# Substitutions in a minibinder against a Bacteroidota acyl-CoA thioesterase

The target is an acyl-CoA thioesterase from Bacteroidota.

Target sequence: MNYDTFTLNITVNSTHIDDMQHVNNVVYLQWVQEVALAHWNTVNEDIRKKYNWVALRHEIDYKSQGFVGDELIAQTWVHSFEGVKSIRMVQIIRTTDNKLLAEARSTWCLLNAANNRPTKVPDEIRNSIHAEV

Starting binder: MRRRRIRVRIEPFSLEQVEELMEELRDREGDYVEVDLRLVIDGKGEYEGRFRMPRDINSPEEVQEFVLREAARFYEEVERRLR

Computed backbone of the complex, before any changes:
């Protein structure tokens, strides 16, 4: 089964930069959540409105620094759906030299939007976003 | 100095805590809900912080935005202490 990969383009500007003149580590976390949301927003609205997601864990490896003017992609996919959870991967890559700047593994819990209780990931989500495994 | 690879783990909630959090938000008692945040920085240690989430934050989307902002603030605070 082929899995779905979603990509956003990012241009680093001065709002992303800390006092040390490189991308603030907190901004990578914001991009991790932004690309995950953007990927979720590709799912049909009638499905999306029945569910919400809440993060249980983010693990982020900061591998190399980014700088003003860098052109990046944030690429994301779901590794797996496991009960009420999804394991999502994000890679943030500078396109000019193909350097991996940051890599994240996030665990998300699916909620039923009507009562906000954890709920098993249903087939309609599995069929809308195909996991890697 | 030399750039370093850093792994950071941010754990706002356990699965068990998600149900408790959503129950406390619906209960509408008090002015806030206290949330414990665990931050792990490889090579440095584990750090725990606590923040107060106002009761008027009551959707999972709002919870995620609040937690992200507080996690970011806490991470920067911890980095400052490690300097």
């Amino acid at each position: 089964m082929n899995y779905d990969t979603f990509t956003l383009n990012i241009t680093v500007n001065s709002t992303h930069i800390d006092d040390m003149q490189h991308v603030n580590n907190v901004v990578y976390l914001q991009w991790v959540q932004e690309v995950a949301l953007a990927h979720w927003n590709t799912v049909n609205e009638d499905i999306r409105k029945k569910y919400n997601w809440v993060a249980l864990r983010h693990e982020i490896d900061y591998k190399s620094q980014g700088f003003v003017g860098d052109e990046l992609i944030a690429q994301t996919w779901v590794h797996s759906f496991e009960g009420v959870k999804s394991i999502r991967m994000v890679q943030i890559i500078r396109t000019t030299d193909n350097k991996l700047l940051a890599e994240a593994r996030s665990t998300w819990c699916l909620l039923n939007a009507a009562n906000n209780r954890p709920t098993k990931v249903p087939d309609e989500i599995r069929n809308s976003i195909h996991a890697e495994v | 100095m030399r750039r370093r690879r850093i792994r950071v783990r941010i754990e706002p909630f356990s699965l068990e805590q998600v149900e408790e959090l959503m129950e406390e938000l619906r209960d509408r008692e008090g002015d806030y809900v206290e949330v414990d945040l665990r931050l792990v920085i490889d090579g440095k240690g584990e750090y725990e912080g606590r923040f107060r989430m106002p009761r008027d934050i009551n959707s999972p989307e709002e919870v995620q935005e609040f937690v992200l902002r507080e996690a970011a603030r806490f991470y920067e605070e911890v980095e400052r202490r490690l300097r």

Every structure and outcome described here is a computational prediction, not a measurement.

1. The first mutant combines V8Y and R9S in the binder's first strand. V8 makes a backbone hydrogen bond with target I60 and rests against Y62, while R9 forms a salt bridge with target E59 and lies along the like-charged R57. The mutant is predicted to bind much worse, so the starting binder remains the working design. It cannot be placed reliably on the target, leaving no new contacts to read. Tyrosine may be too bulky for the space valine fills, and serine cannot form the salt bridge, but either change could be responsible.

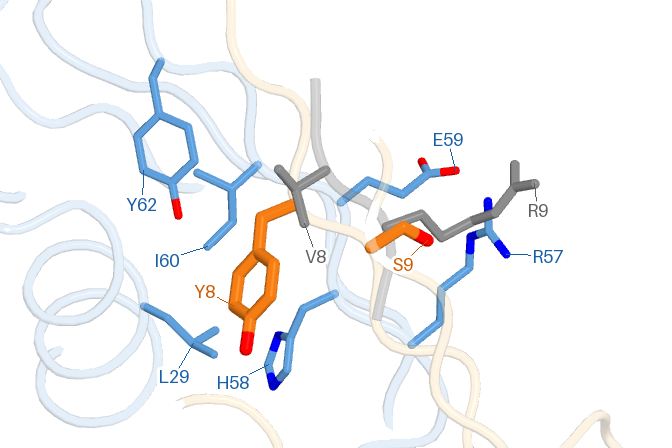
V8Y and R9S near target L29, R57, H58, E59, I60 and Y62, with old side chains in gray, new ones in orange and target residues in blue. The close-ups each come from a single predicted structure, whose polar contacts are dashed; some don't hold up in repeat predictions, and the text doesn't count them.

2. L68M changes a residue of the binder's second helix that sits against target L29 and Q33. Predicted affinity increases, and L68M enters the working design. Methionine keeps both contacts and also reaches target H58, probably because its long, unbranched chain can extend where leucine's forked end cannot. Elsewhere, binder Q64 gains a hydrogen bond to Q33, and binder P12 and Y75 meet target A55 and Y62, respectively. The salt bridge from binder E19 to target R117 is lost.

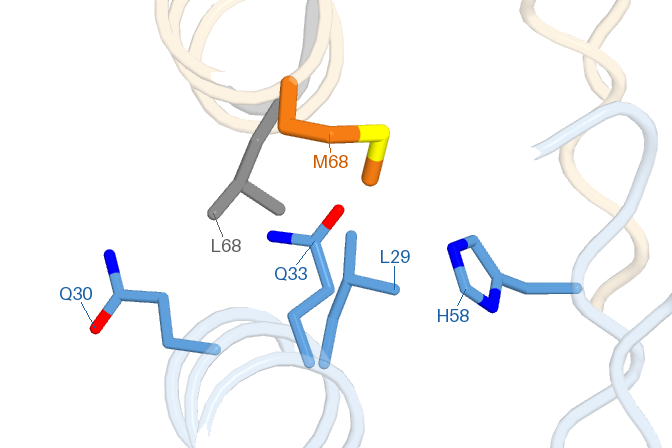
L68M with target L29, Q30, Q33 and H58.

3. V8L lengthens the strand residue that pairs with target I60 and leans on Y62. The modelled interaction gets weaker, and valine stays. Leucine keeps the backbone hydrogen bond but loses the contact with Y62. Binder Y75 also leaves Y62, P12 leaves target A55, and E79 loses a hydrogen bond to target N25, although the E19 salt bridge returns. Valine is compact and well suited to strands, and a site fitted to that shape would explain both this mutant and the one carrying V8Y.

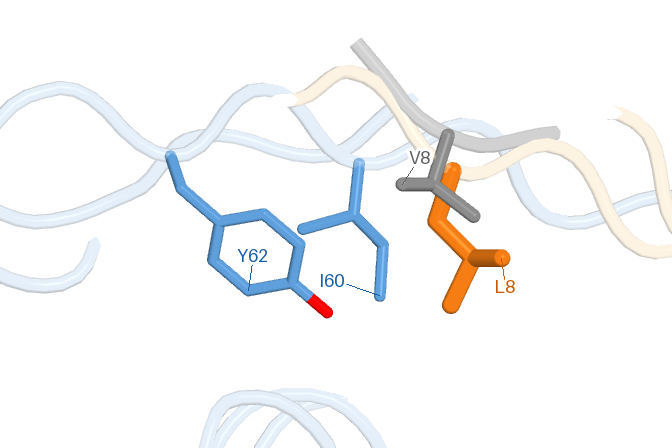
V8L with target I60 and Y62.

4. I6F and M22I come together. Binder I6, in the first strand, makes a backbone hydrogen bond with target Y62, and M22, in the first helix, touches target N116. The pair is predicted to be very harmful and is not kept. Both interactions survive, F6 adds side-chain contact with Y62, and binder Q64 meets target W108. Binder E76, however, loses its hold on target N24 and V26. These shifts do not readily explain so large a drop, and they show that an added aromatic contact need not mean a better design.

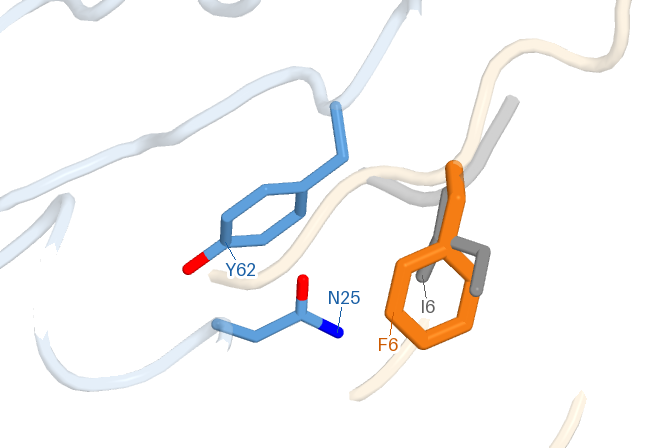
I6F with target N25 and Y62.

5. E11V replaces a glutamate in the binder's first strand that lies along target R57 and forms a salt bridge with it. This substitution is expected to hurt badly, so glutamate remains. The prediction no longer settles on a trustworthy complex. Valine is short and uncharged, and the likely cost is the loss of a partner for R57, which also has the positive binder R9 close by. As a lone substitution, it is good evidence that position 11 matters.

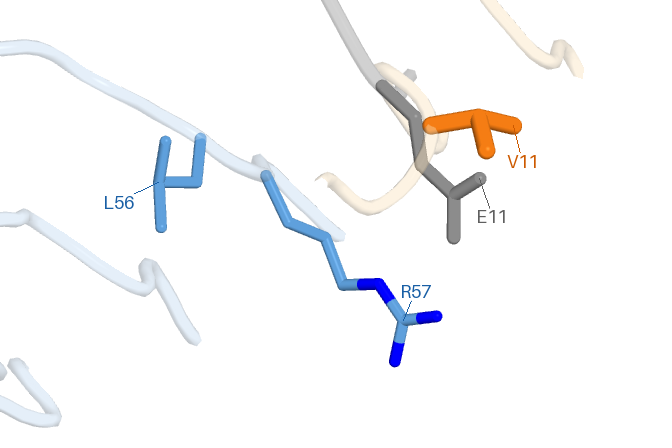
E11V with target L56 and R57.

6. P60V and Q64N both fall in the binder's second helix. P60 touches target N52, L111 and N116. Q64 rests on target V54 and A55, with hydrogen bonds to Q33 and the A55 backbone. The mutant is predicted to bind better and becomes the working design. V60 retains N52 and L111 and trades N116 for the hydrophobic V54. N64 bonds to the target backbone at both W53 and A55, while its own backbone bonds to Q33. Binder F13 now meets V54, M68 adds target Q30, and the E19 salt bridge returns, though P12, Y75 and E79 lose some contacts. The shorter amide may suit the spacing of the target's backbone, and valine may improve hydrophobic contact, but their contributions cannot be separated.

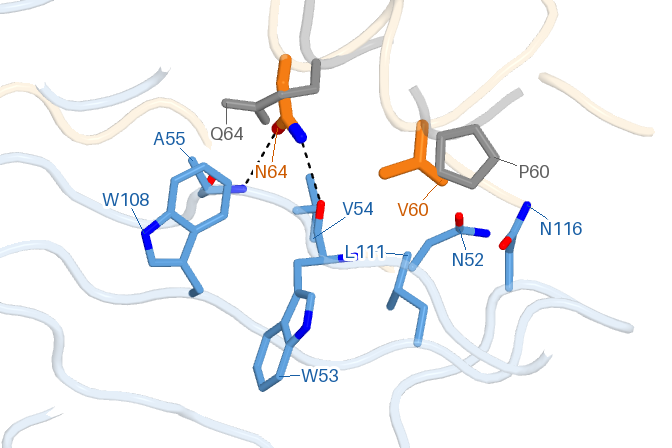
Q64N and P60V with target N52, W53, V54, A55, W108, L111 and N116.

7. The next mutant carries I6G and L25I. In the working design, binder I6 both pairs with the backbone of target Y62 and touches its side chain, whereas binder L25, in the first helix, has no lasting target contact. Predicted affinity decreases, and neither substitution is retained. G6 only grazes target I60, D61 and Y62, and I25 stays away from the interface. Glycine has no side chain and makes a strand more flexible, so this end of the pairing probably frays. An effect of L25I on the binder's own fold remains possible.

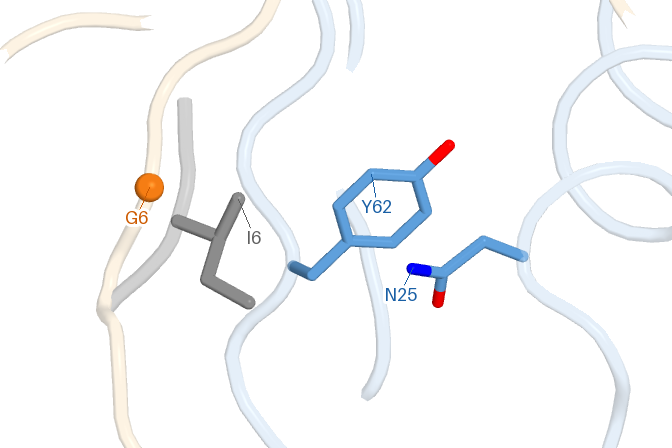
I6G with target N25 and Y62.

8. M68F puts an aromatic ring where the binder's methionine touches target L29, Q30, Q33 and H58. The mutant is predicted to bind worse, and methionine stays. Phenylalanine keeps L29, Q30 and Q33 but misses H58. Binder N64 gains contact with target V54 while losing its hydrogen bond to Q33. Leucine also missed H58, which suggests that this site rewards flexible reach more than hydrophobic bulk.

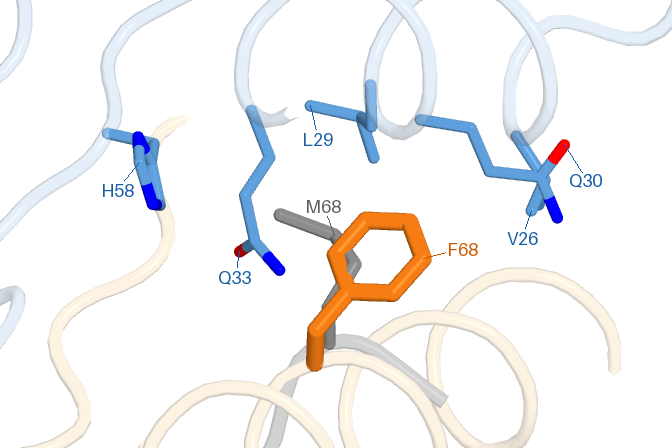
M68F with target V26, L29, Q30, Q33 and H58.

9. E76I and E79N remove two negative charges from the far end of the binder's second helix. E76 hydrogen-bonds to target N24 and touches V26, while E79 only brushes target N25. The pair is predicted to be harmless but brings no gain, so the working design is unchanged. I76 maintains the contact with V26, and N79 has no persistent partner. The bond to N24 appears dispensable, or else isoleucine's hydrophobic contact makes up for it.

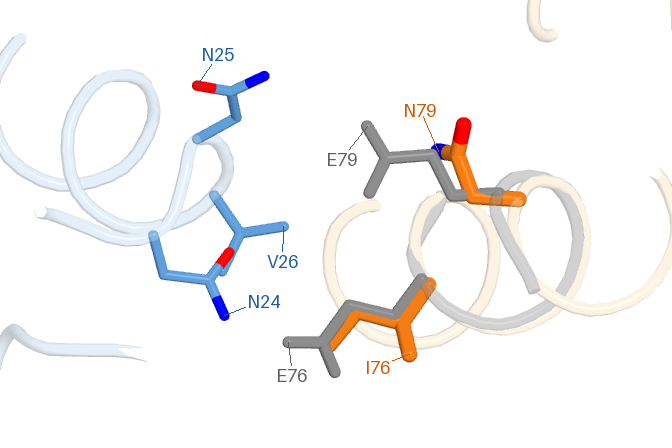
E76I and E79N with target N24, N25 and V26.

10. E65K reverses the charge of a residue in the binder's second helix that makes only glancing contact with target Q33. Predicted affinity stays about the same, and the substitution is not carried forward. Lysine is just as loosely associated with Q33. With no charged target partner in contact, this position probably has little reason to prefer either sign.

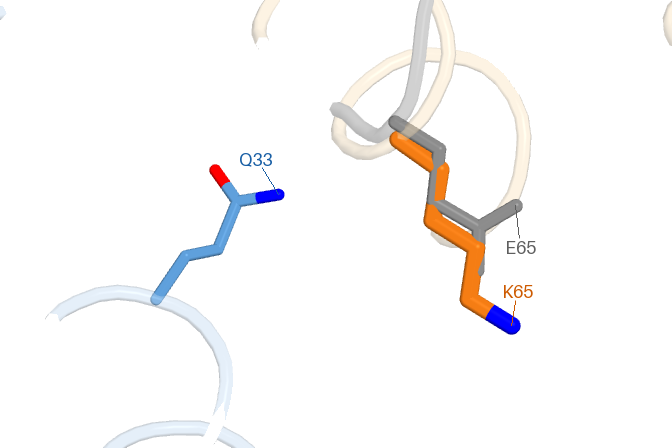
E65K with target Q33.

11. V60E is paired with E76F, at opposite ends of the binder's second helix. V60 nestles among target N52, V54 and L111, and E76 contacts target N24 and V26. The modelled interaction gets much weaker, and the mutant is set aside. No dependable binding arrangement emerges. V60E is the stronger suspect, because pressing a carboxylate against valine and leucine strips away its water without offering a countercharge. Position 76 has tolerated isoleucine, although that does not clear the larger phenylalanine.

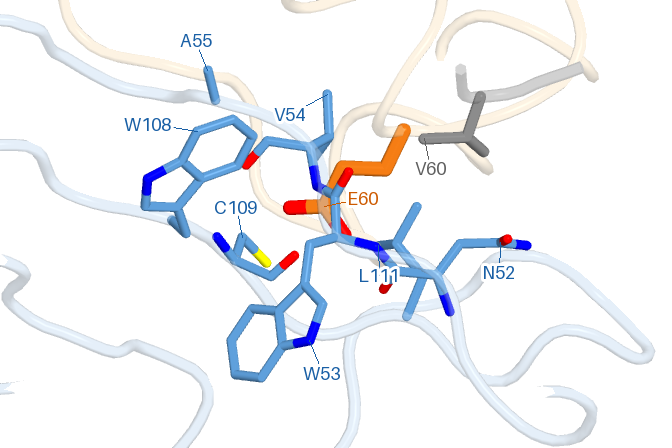
V60E, laid onto the pose of the earlier design, with target N52, W53, V54, A55, W108, C109 and L111.

12. This mutant combines L15I and V63A. Binder L15, in the first helix, touches target V84 and P118, while binder V63, in the second, makes no regular contact with the target. Together they are expected to hurt, and both are dropped. I15 meets target L56 and C109 in place of leucine's partners, A63 stays clear of the target, and binder M68 loses target Q30. Isoleucine branches closer to the backbone and may fit this patch less well, or the smaller alanine may loosen the binder's own structure.

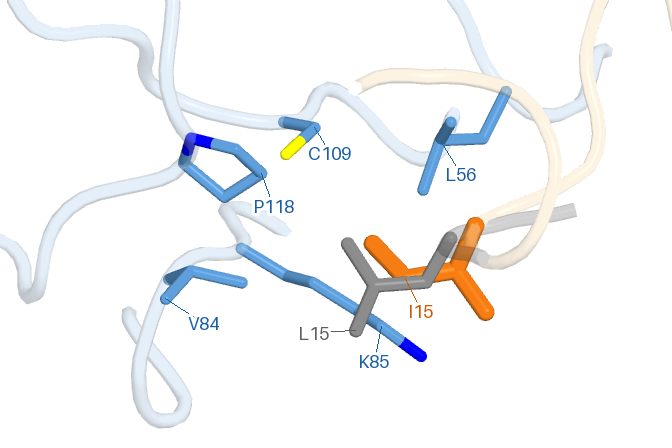
L15I with target L56, V84, K85, C109 and P118.

13. N64Y replaces the binder asparagine that hydrogen-bonds to target Q33 and to the backbone of W53 and A55. Predicted affinity decreases sharply, so asparagine is retained. The mutant finds no convincing position on the target. A tyrosine ring is probably too large here, and it cannot reproduce an amide's closely spaced donor and acceptor. Glutamine and asparagine, which both bond to the target backbone from this position, share that amide chemistry.

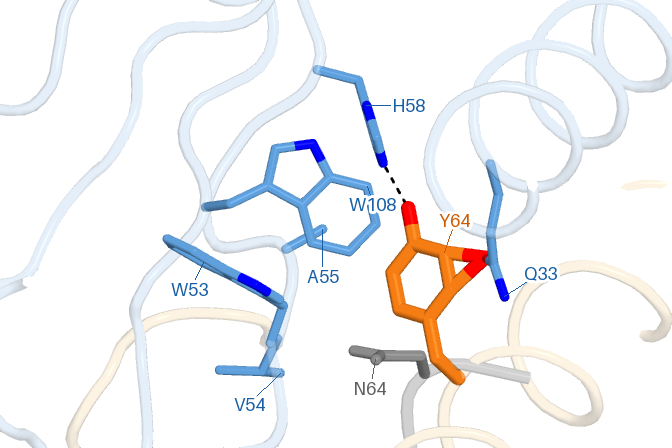
N64Y with target Q33, W53, V54, A55, H58 and W108.

14. E19Y is combined with E76F. Binder E19, in the first helix, forms a salt bridge with target R117 and touches P118, and binder E76 contacts target N24 and V26. The pair is predicted to be harmful, and the working design stands. Y19 keeps P118 without the salt bridge, while F76 leaves V26 and only skims N24. Either loss could matter, though the salt bridge has come and gone without tracking earlier outcomes. The drop is smaller than in mutant 11, which also carries E76F, adding to the suspicion against V60E.

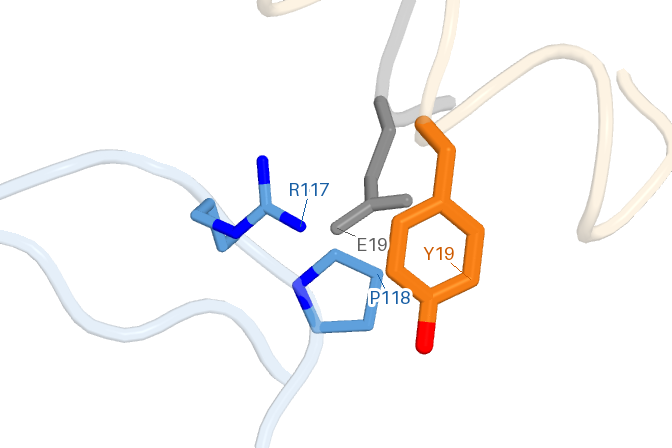
E19Y with target R117 and P118.

15. R9N and R26I remove two binder arginines. In the working design, R9 lies along target R57 despite their like charges, and R26, in the first helix, just reaches target N115. The mutant is predicted to bind much worse and is not adopted. N9 has only faint contact with target R57, H58 and E59, and I26 remains marginal at N115. The E19 salt bridge and the contact from binder M68 to target Q30 disappear, while binder N64 gains V54. Arginine's long chain may provide contact that outweighs the repulsion. That would fit the R9S mutant too, although neither changes position 9 alone.

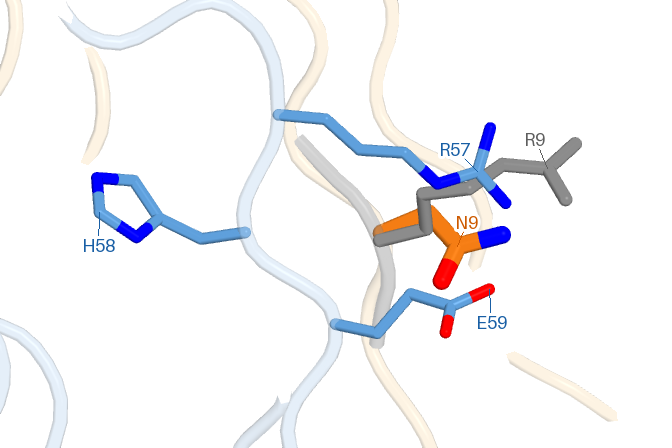
R9N with target R57, H58 and E59.

16. R4G and P12L alter the loops on either side of the binder's first strand. R4 lightly touches target Y62 and K63, and P12 rests on target L56. Predicted affinity increases greatly, and both substitutions join the working design. G4 remains peripheral, but L12 contacts A55 and L56, and both it and binder F13 now form backbone hydrogen bonds with L56. Binder L15 exchanges target P118 for K85 and C109, and Y75 loses a hydrogen bond to target N25. Proline lacks a backbone NH and restricts the chain's shape, so replacing it plausibly lets the strand pairing extend. Removing a positive charge near K63 may also contribute, as neither substitution is tested alone.

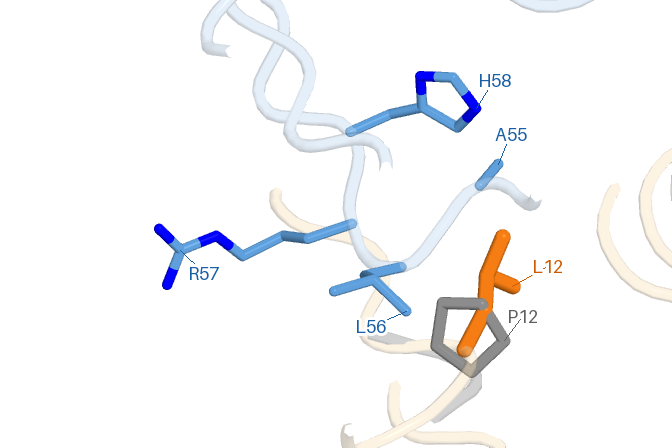
P12L with target A55, L56, R57 and H58.

The best design overall is mutant 16, which carries R4G, P12L, P60V, Q64N and L68M. It is predicted to bind much better than the starting binder, with a confidently modelled interface.

Final binder: MRRGRIRVRIELFSLEQVEELMEELRDREGDYVEVDLRLVIDGKGEYEGRFRMPRDINSVEEVNEFVMREAARFYEEVERRLR

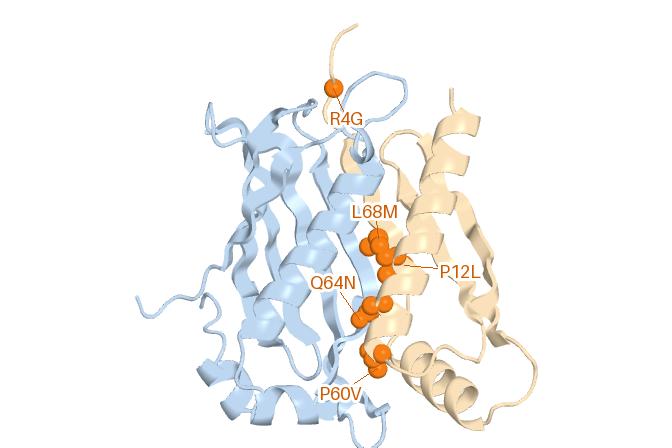
The whole final complex, with the target in pale blue, the binder in pale orange and the side chains that differ from the start as orange spheres.

Against this target, the predictions favor a binder strand that pairs with the backbone from target L56 to Y62, through binder positions 6, 8, 10, 12 and 13. The preferred strand has isoleucine at 6, a compact valine at 8, a long arginine at 9, glutamate at 11 to meet target R57, and leucine in place of proline at 12.

In the binder's second helix, they favor a small hydrophobic residue at 60 against target V54 and L111, a short amide at 64 for the backbone of target W53 and A55, and a flexible methionine at 68 that reaches target H58. In the first helix, the best design retains L15 against target V84, K85 and C109, and E19 opposite target R117, though both are tested only in pairs. Binder positions 65, 76 and 79 tolerate some change, with no predicted gain.

The predictions argue most directly against leucine at binder position 8, losing the glutamate at 11, and aromatic rings at 64 or 68. On the less certain evidence of paired substitutions, they also discourage glycine at 6, short side chains at 9 and a negative charge at 60.